Biochemist: A lone phenylalanine, set among leucines and acidic residues, marks this site on Pseudomonas RNA pyrophosphohydrolase.

The target is: MPGSAKLRARATVICLREGNVLLVRKSGGKWNFPGGAIEQGELPVQAAAREMSEETGLDCEALLELCTLEEGSVLHHIFTTQLFEGAKPAPGNEIVACKWVKRVALKKTQLNPSASALMARALPALMA

The starting antibody Fv, numbered sequentially along each chain, is: VH: EVQLVESGGGLVQPGGSLRLSCAASGFTLSDRVIHWVRQAPGKGLEWVASILPSVGFISYADSVKGRFTISADTSKNTAYLQMNSLRAEDTAVYYCARLLLQVVNPKRKQRAYWGQGTLVTVSS VL: DIQMTQSPSSLSASVGDRVTITCRASQSIYNNLAWYQQKPGKAPKLLIYSASYLQSGVPSRFSGSRSGTDFTLTISSLQPEDFATYYCQQSYGFPLTFGQGTKVEIK

Folding the sequences together gives this model.
């Protein structure tokens, strides 16, 4: 439903390759999934691709919206992406570090509270 | 070269069970959404189920929920469709496929891949 | 759920004819629509993705367009090898859905 609820909208990308999840971190912050606010006039999938490029330098060929999740006043659009063979992330914009974390190690990772909530509510399989 | 090969089709009585396999080669199955799509004789295409093993994403068509189970064995690079409580209306050719995602940069090549299909006949 | 209403269900045409097939989505899917061609006994073959982009190796007589939730596949000059069944498929979200199909038959 377009325009429903008038929530702030954000795009989040669950980028997996061979059992590893891509995380990003701002200076002084905890680890998070790549993502950010959906800008005016921008489709959620466009925001997902833009945030991946800005934060990790990765070029997204295609994206799959896995689900949406309302958390407080925010509507989260949760995507996964297909990466080019051999693609390597590099920190960009406000991101100071990118890393691949094994799926089984996510529980031990100091995740941003919103990232932890998204895993628990939207992608419980990542918690297994 | 990407290939998808279905197997396990056959004749089964109503209420019976059958397990289909989709052997993938040329790519890592766990990193891609794999779909089952069926086509009843003389009818159109109907999506049945999908799996993305890497994130544990699974989705089913309403017509098969509770009866069919999609799964994958990443060590064998193979997806499965377990079909239980089969009905006459489940009679179809079952295809394993990689279908398109939401495309952000359409100037880049896109590919869809289909297997050859395997026939499931549910008849008394 | 997103329903794809495809029309017509069948049509008869001669070689050289211009053929138009339409799909309507029950909600906005933006450009997330693919067109497939299927010949008897074969798996579907991708023709068009993202509403209007031609797949590699597909002849230029095929084209696709979008107006809102209405999508059109056009064959500008029908050839003998184009007699087949055509399906649209939305790639916007789950459940994935196909149009009912359009059988293009020789007149």
């Amino acid at each position: 439903m377009p325009g429903s609820a008038k929530l702030r909208a954000r795009a989040t990308v669950i980028c997996l390759r061979e059992g590893n999840v891509l995380l990003v971190r701002k200076s002084g912050g905890k680890w998070n999934f790549p993502g950010g606010a959906i800008e005016q006039g921008e489709l959620p999938v466009q925001a997902a691709a833009r945030e991946m490029s800005e934060e990790t330098g990765l070029d997204c060929e295609a994206l799959l919206e896995l689900c949406t999740l309302e958390e407080g006043s925010v509507l989260h659009h949760i995507f996964t992406t297909q990466l080019f063979e051999g693609a390597k992330p590099a920190p960009g914009n406000e991101i100071v570090a990118c890393k691949w974390v094994k799926r089984v190690a996510l529980k031990k990772t100091q995740l941003n509270p919103s990232a932890s909530a998204l895993m628990a509510r939207a992608l419980p399989a990542l918690m297994a | 070269e990407v290939q998808l090969v279905e197997s396990g089709g056959g004749l089964v009585q109503p209420g019976g069970s059958l397990r289909l396999s989709c052997a993938a080669s040329g790519f890592t199955l766990s990193d891609r959404v794999i779909h089952w799509v069926r086509q009843a004789p003389g009818k159109g295409l109907e999506w049945v189920a999908s799996i993305l093993p890497s994130v544990g994403f699974i989705s089913y068509a309403d017509s098969v929920k509770g009866r069919f189970t999609i799964s994958a064995d990443t060590s064998k690079n193979t997806a499965y469709l377990q079909m239980n409580s089969l009905r006459a209306e489940d009679t179809a050719v079952y295809y394993c496929a990689r279908l398109l995602l939401q495309v952000v940069n359409p100037k880049r090549k896109q590919r869809a891949y289909w297997g050859q299909g395997t026939l499931v006949t549910v008849s008394s | 759920d997103i329903q794809m209403t495809q029309s017509p269900s069948s049509l008869s045409a001669s070689v050289g004819d211009r053929v138009t097939i339409t799909c309507r989505a029950s909600q906005s899917i933006y450009n997330n629509l693919a067109w497939y061609q299927q010949k008897p006994g074969k798996a579907p073959k991708l023709l068009i993705y993202s509403a209007s982009y031609l797949q590699s190796g597909v002849p230029s007589r095929f084209s696709g367009s979008r107006s809102g939730t209405d999508f059109t596949l056009t064959i500008s000059s029908l050839q003998p090898e184009d007699f087949a069944t055509y399906y649209c498929q939305q790639s916007y979200g789950f459940p994935l859905t196909f149009g009912q199909g359009t059988k293009v038959e020789i007149k």

How do they meet?

Structural biologist: Every structure and effect here is a prediction, with no binding measurements behind it. The heavy chain dominates, laying its third loop along the target strand from Glu61 to Leu64.

Biochemist: What does heavy leucine 101 to phenylalanine do?

Structural biologist: That third-loop leucine rests on target Ala62, Leu63 and Leu64. Predicted affinity is essentially unchanged, so the start remains the running best. The ring keeps those contacts and reaches target Gln82, apparently without benefit.

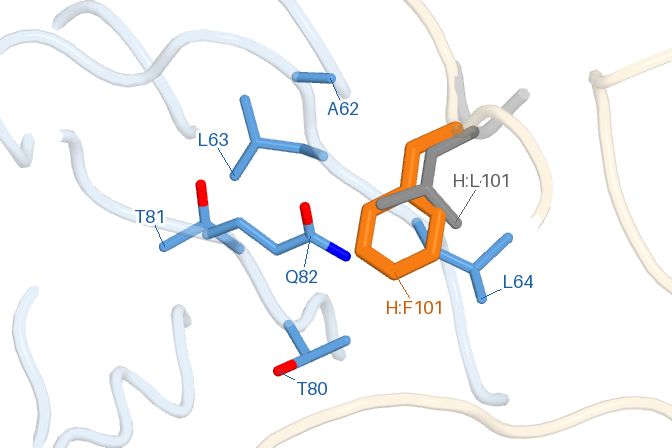
Heavy leucine 101 to phenylalanine, with the old side chain gray, the new orange, and target residues including Leu64 and Gln82 blue. Dashes in these pictures mark polar contacts in a single prediction; a bond that most other predictions lack is treated as absent in the text.

Biochemist: And heavy valine 104 to tyrosine with arginine 108 to tryptophan?

Structural biologist: In the same loop, Val104 touches target Val45, Ala49 and Leu63, while Arg108 meets Phe84 and forms salt bridges with Asp59 and Glu61. Predicted affinity decreases. Tryptophan keeps only Phe84, and tyrosine leaves Leu63 for Gln46 and Ala49. Lost charge pairing or excess bulk could be responsible.

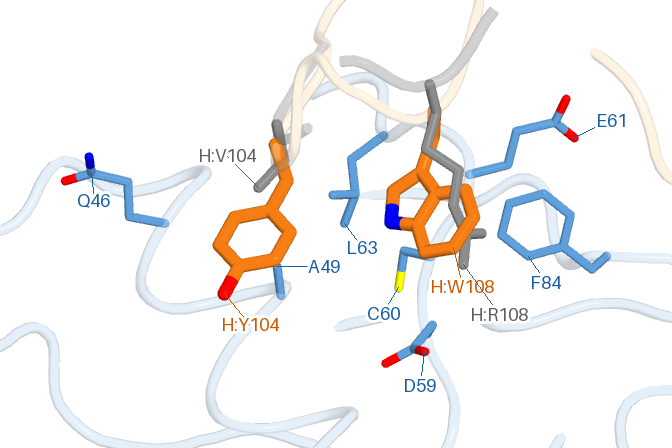
Heavy valine 104 to tyrosine and arginine 108 to tryptophan, near target Ala49, Glu61 and Phe84.

Biochemist: What about heavy proline 53 to alanine, serine 54 to asparagine and phenylalanine 57 to arginine?

Structural biologist: In the second loop, the proline grazes target Arg103, the serine touches Leu16, and the phenylalanine lies on Leu66. Predicted affinity increases, making this the running best. Asn54 gains a backbone hydrogen bond with target Arg103, Arg57 bonds to Leu66's backbone, and heavy Arg32 pairs with target Glu61. These polar links probably help, though no substitution earns individual credit.

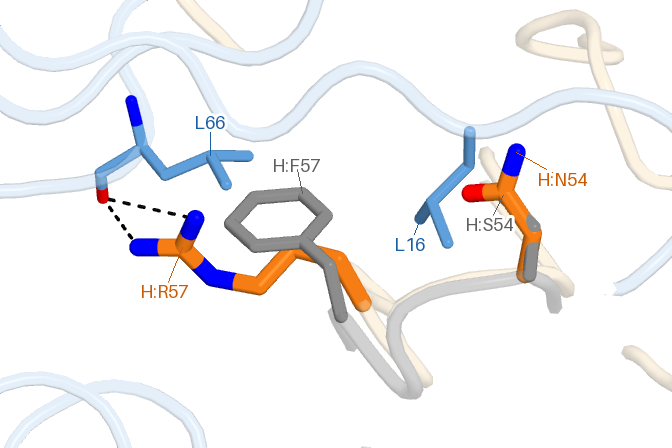
Heavy serine 54 to asparagine and phenylalanine 57 to arginine, beside target Leu16 and Leu66.

Biochemist: Heavy valine 104 to leucine, with light phenylalanine 94 to tyrosine?

Structural biologist: The valine sits against target Ala49 and Leu63; the phenylalanine skims Leu64. Predicted affinity decreases sharply. Leucine contacts target Cys60, Ala62 and Leu63, tyrosine still skims Leu64, and heavy Gln102 loses its backbone bond to Leu63. The longer leucine may displace the loop.

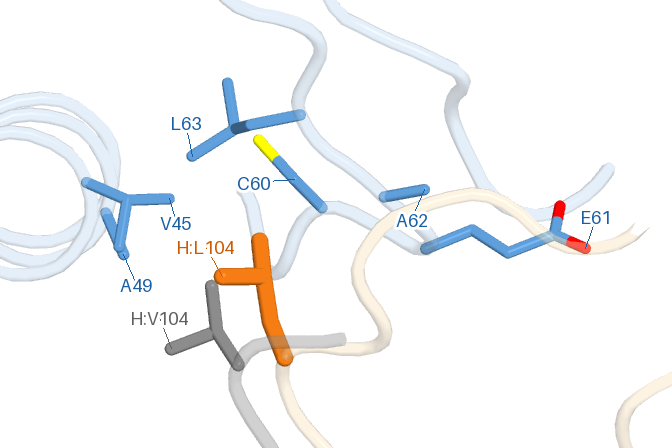
Heavy valine 104 to leucine, among target Ala49, Cys60 and Leu63.

Biochemist: How about heavy arginine 57 to tyrosine, leucine 101 to tryptophan and lysine 109 to glutamate?

Structural biologist: Arg57 bonds to target Leu66, Leu101 now only brushes the strand, and Lys109 grazes Phe84. This variant's predicted affinity decreases. Tryptophan spreads across the strand, Thr80 and Gln82, but tyrosine loses the hydrogen bond. Glutamate finds no lasting partner, and its charge may suit this acidic neighborhood poorly.

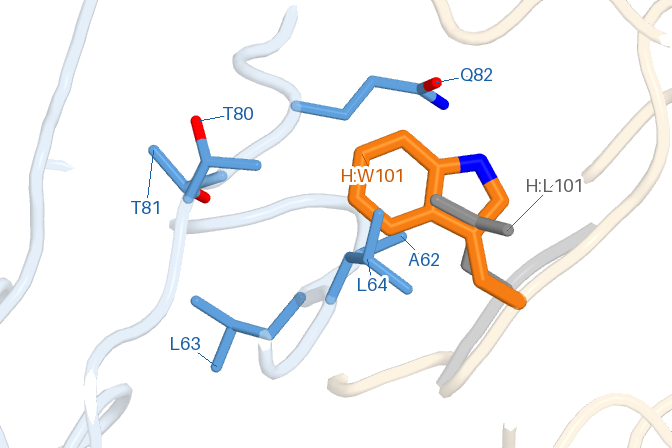
Heavy leucine 101 to tryptophan, near target Leu64, Thr80 and Gln82.

Biochemist: And heavy valine 55 to histidine with leucine 101 to valine?

Structural biologist: Val55 nestles against target Leu16 and Leu66, while Leu101 brushes the strand. There is a large decrease in predicted affinity. Histidine adds target Ala125 and a hydrogen bond to Thr80; Val101 makes only faint contact. Burying a polar ring among leucines may cost more than the bond repays.

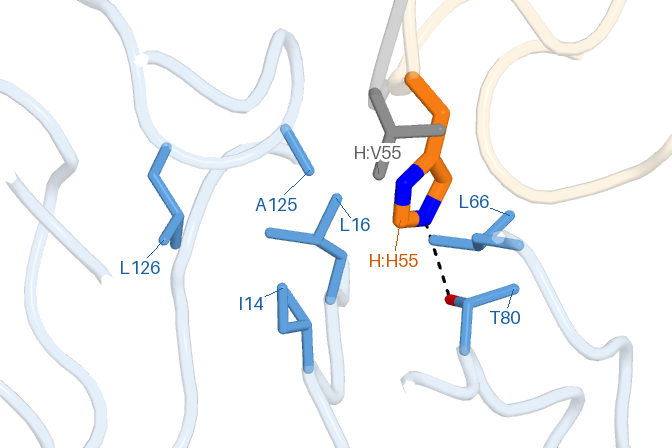
Heavy valine 55 to histidine, among target Leu16, Leu66 and Thr80.

Biochemist: What does heavy asparagine 105 to methionine do?

Structural biologist: This third-loop asparagine has no stable target contact. Predicted affinity increases, and methionine joins the running best. It lies against target Asp59 and Phe84, while heavy Leu101 regains Leu63. A flexible, nonpolar side chain plausibly helps by covering the phenylalanine ring.

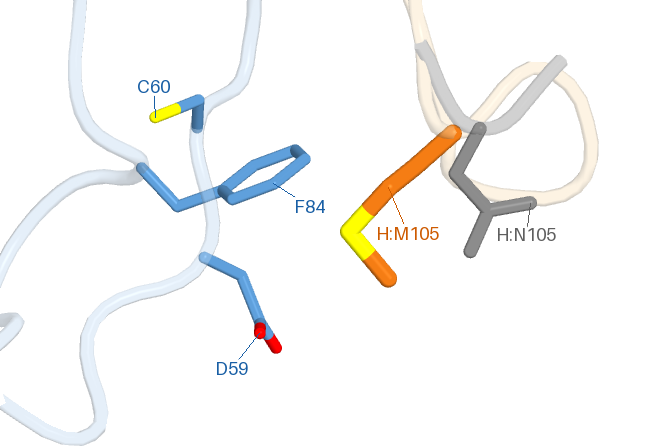
Heavy asparagine 105 to methionine, beside target Asp59 and Phe84.

Biochemist: Heavy glutamine 110 to leucine, with light serine 91 to alanine?

Structural biologist: The glutamine just reaches target Glu61; the serine has no steady target partner. Predicted affinity increases, so both substitutions carry forward. Leucine settles on target Glu61 and Phe84, and heavy Val104 gains a backbone bond to Glu61, although heavy Arg57 releases Leu66. Further burial of Phe84 seems helpful, but the alanine, still away from the target, could contribute indirectly.

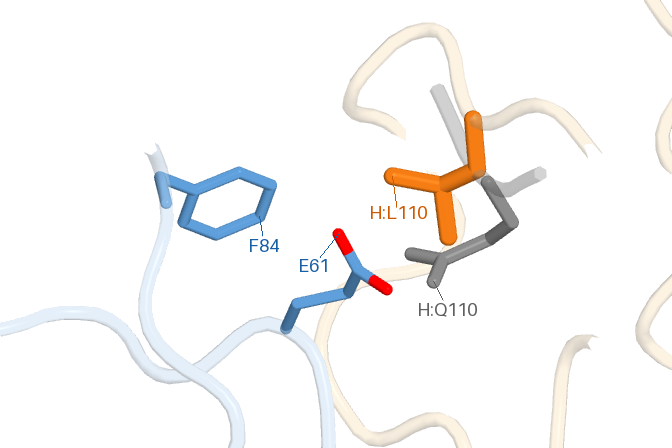
Heavy glutamine 110 to leucine, beside target Glu61 and Phe84.

Biochemist: What about heavy arginine 32 to glutamine, leucine 52 to isoleucine and leucine 110 to isoleucine?

Structural biologist: From the first loop, Arg32 pairs with target Glu61 and Glu85 and bonds to Leu83's backbone. Leu52 grazes Leu64, and Leu110 covers Glu61 and Phe84. Predicted affinity decreases steeply. Glutamine merely brushes target Gln82, Ile52 rests on Leu64, and Ile110 keeps only Phe84. The missing salt bridges are the likeliest cause.

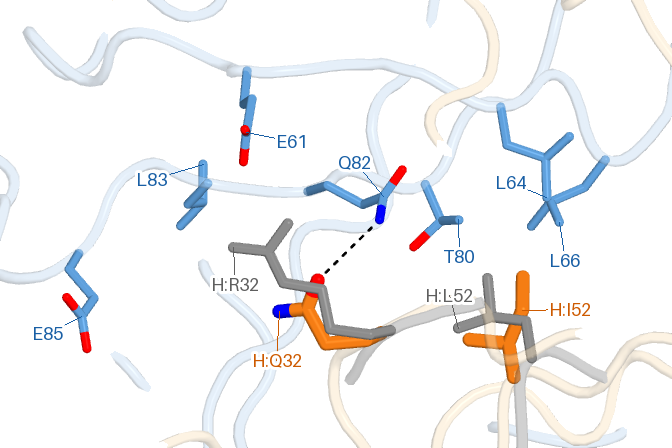
Heavy arginine 32 to glutamine and leucine 52 to isoleucine, near target Glu61, Leu64 and Glu85.

Biochemist: And heavy asparagine 54 to leucine with leucine 101 to tyrosine?

Structural biologist: Asn54 touches target Leu16 and bonds with Arg103; Leu101 lies on Leu64. Predicted affinity decreases greatly. The new leucine meets target Leu16 and Gly19 without that bond, while tyrosine stays on Leu64 and heavy Gln102 leaves it. Either loss could matter.

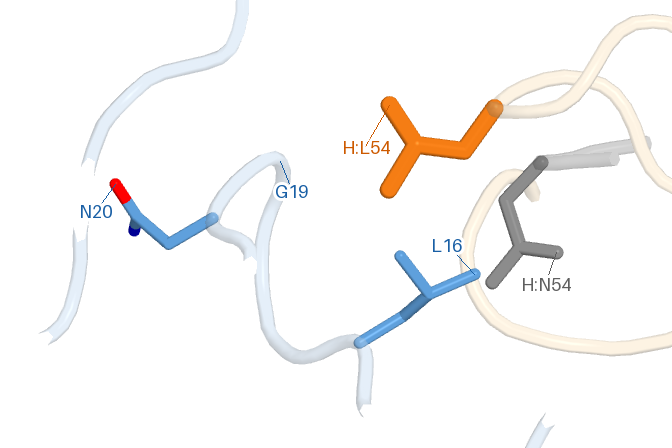
Heavy asparagine 54 to leucine, beside target Leu16 and Gly19.

Biochemist: Heavy valine 55 to tyrosine, methionine 105 to lysine and arginine 108 to tyrosine?

Structural biologist: Val55 now touches target Leu66, Thr80 and Ala125, and the other two share Phe84. The result is a large decrease in predicted affinity. Tyr55 bonds to the target backbone, and Lys105 and Tyr108 engage Asp59. However, lysine abandons Phe84 and heavy Val104 loses its Glu61 bond, so the new polar contacts seem poor compensation.

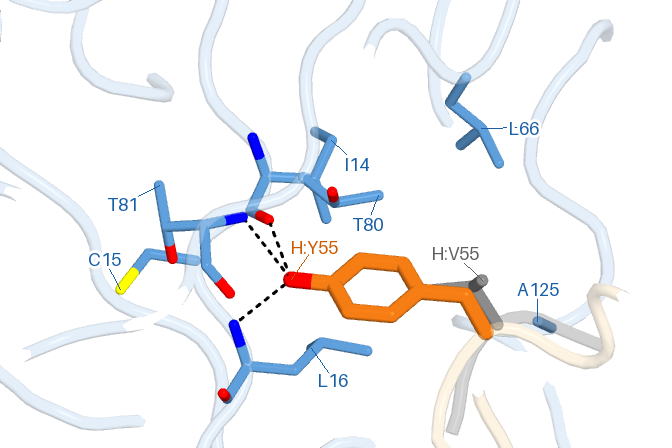
Heavy valine 55 to tyrosine, among target Ile14, Leu16 and Thr81.

Biochemist: What does light glycine 93 to serine do?

Structural biologist: This glycine, in the third light loop, makes no persistent target contact. Predicted affinity decreases sharply. Serine makes none either, but heavy Val55, Gln102 and Val104 let go of target Leu66, Leu64 and Ala62 as other contacts form. Direct contacts cannot explain this; perhaps glycine allows a loop shape that supports the heavy chain.

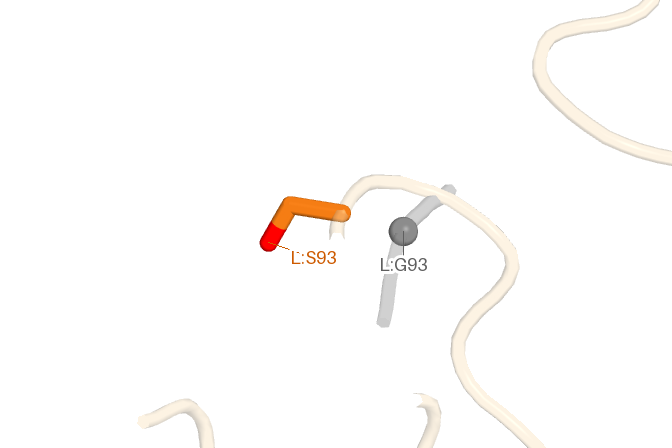
Light glycine 93 to serine, with no target residue near enough to show.

Biochemist: How about heavy valine 33 to isoleucine, leucine 52 to glutamate and arginine 108 to lysine?

Structural biologist: The first two skim target Leu64 and Gln82, and Arg108 leans on Phe84. Predicted affinity decreases greatly. Isoleucine changes little, glutamate bonds to Gln82, lysine loses contact, and the antibody shifts on the target. Placing charge near Leu64 and uncovering Phe84 may both hurt.

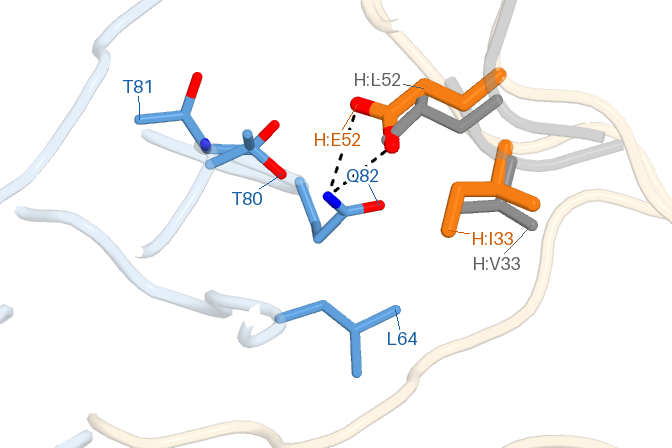
Heavy leucine 52 to glutamate and valine 33 to isoleucine, near target Leu64 and Gln82.

Biochemist: And heavy asparagine 54 to isoleucine, methionine 105 to lysine and leucine 110 to lysine?

Structural biologist: Asn54 bonds with target Arg103, while Met105 and Leu110 cover Phe84. Predicted affinity decreases steeply. Lys105 pairs with target Asp59 and bonds to Glu61's backbone, but neither lysine holds Phe84. Isoleucine lacks the Arg103 bond, and heavy Arg32 loses Glu61. Together, those losses probably outweigh the new salt bridge.

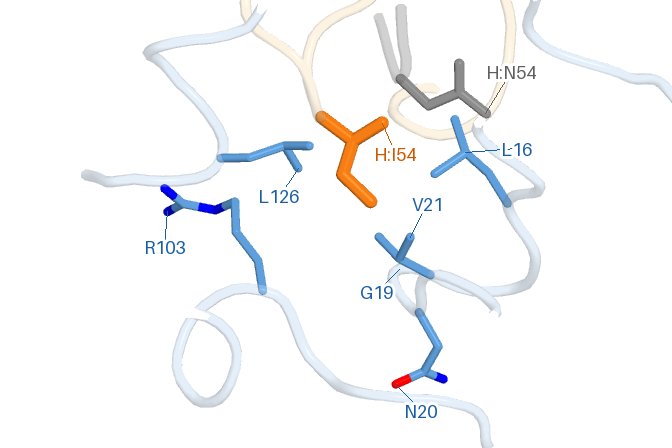
Heavy asparagine 54 to isoleucine, near target Leu16, Gly19 and Arg103.

Biochemist: Which design is best overall?

Structural biologist: The one carrying heavy Ala53, Asn54, Arg57, Met105 and Leu110 with light Ala91. Its predicted affinity increases greatly over the start, and its interface is modelled with confidence.

Its sequence is: VH: EVQLVESGGGLVQPGGSLRLSCAASGFTLSDRVIHWVRQAPGKGLEWVASILANVGRISYADSVKGRFTISADTSKNTAYLQMNSLRAEDTAVYYCARLLLQVVMPKRKLRAYWGQGTLVTVSS VL: DIQMTQSPSSLSASVGDRVTITCRASQSIYNNLAWYQQKPGKAPKLLIYSASYLQSGVPSRFSGSRSGTDFTLTISSLQPEDFATYYCQQAYGFPLTFGQGTKVEIK

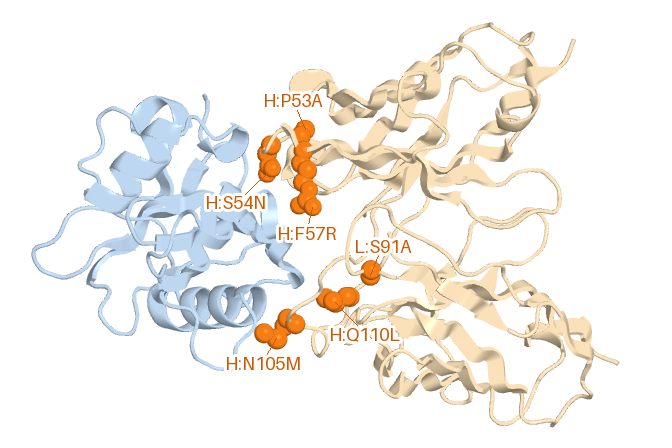
The final complex, with the target pale blue, the antibody pale orange and substituted side chains as orange spheres.

Biochemist: So what does this target want from a binder?

Structural biologist: The predictions favor nonpolar cover for target Phe84 from heavy Met105 and Leu110, with heavy Arg108 alongside. They favor backbone pairing of heavy Gln102 and Val104 with target Leu63 and Glu61, and a positive heavy Arg32 facing Glu61 and Glu85. In the second heavy loop, they prefer polar Asn54 near target Arg103, compact Val55 against Leu66, and Arg57 reaching the target backbone. Heavy position 101 accepts leucine or phenylalanine.

They disfavor extra bulk at heavy 55 and 104, lysines around target Phe84, and serine in place of light Gly93. Most of these lessons come from combined substitutions and remain tentative; only those about heavy Met105, heavy 101 and light Gly93 rest on single changes. Added hydrogen bonds or salt bridges are no guarantee of higher predicted affinity when existing packing or backbone pairing is lost.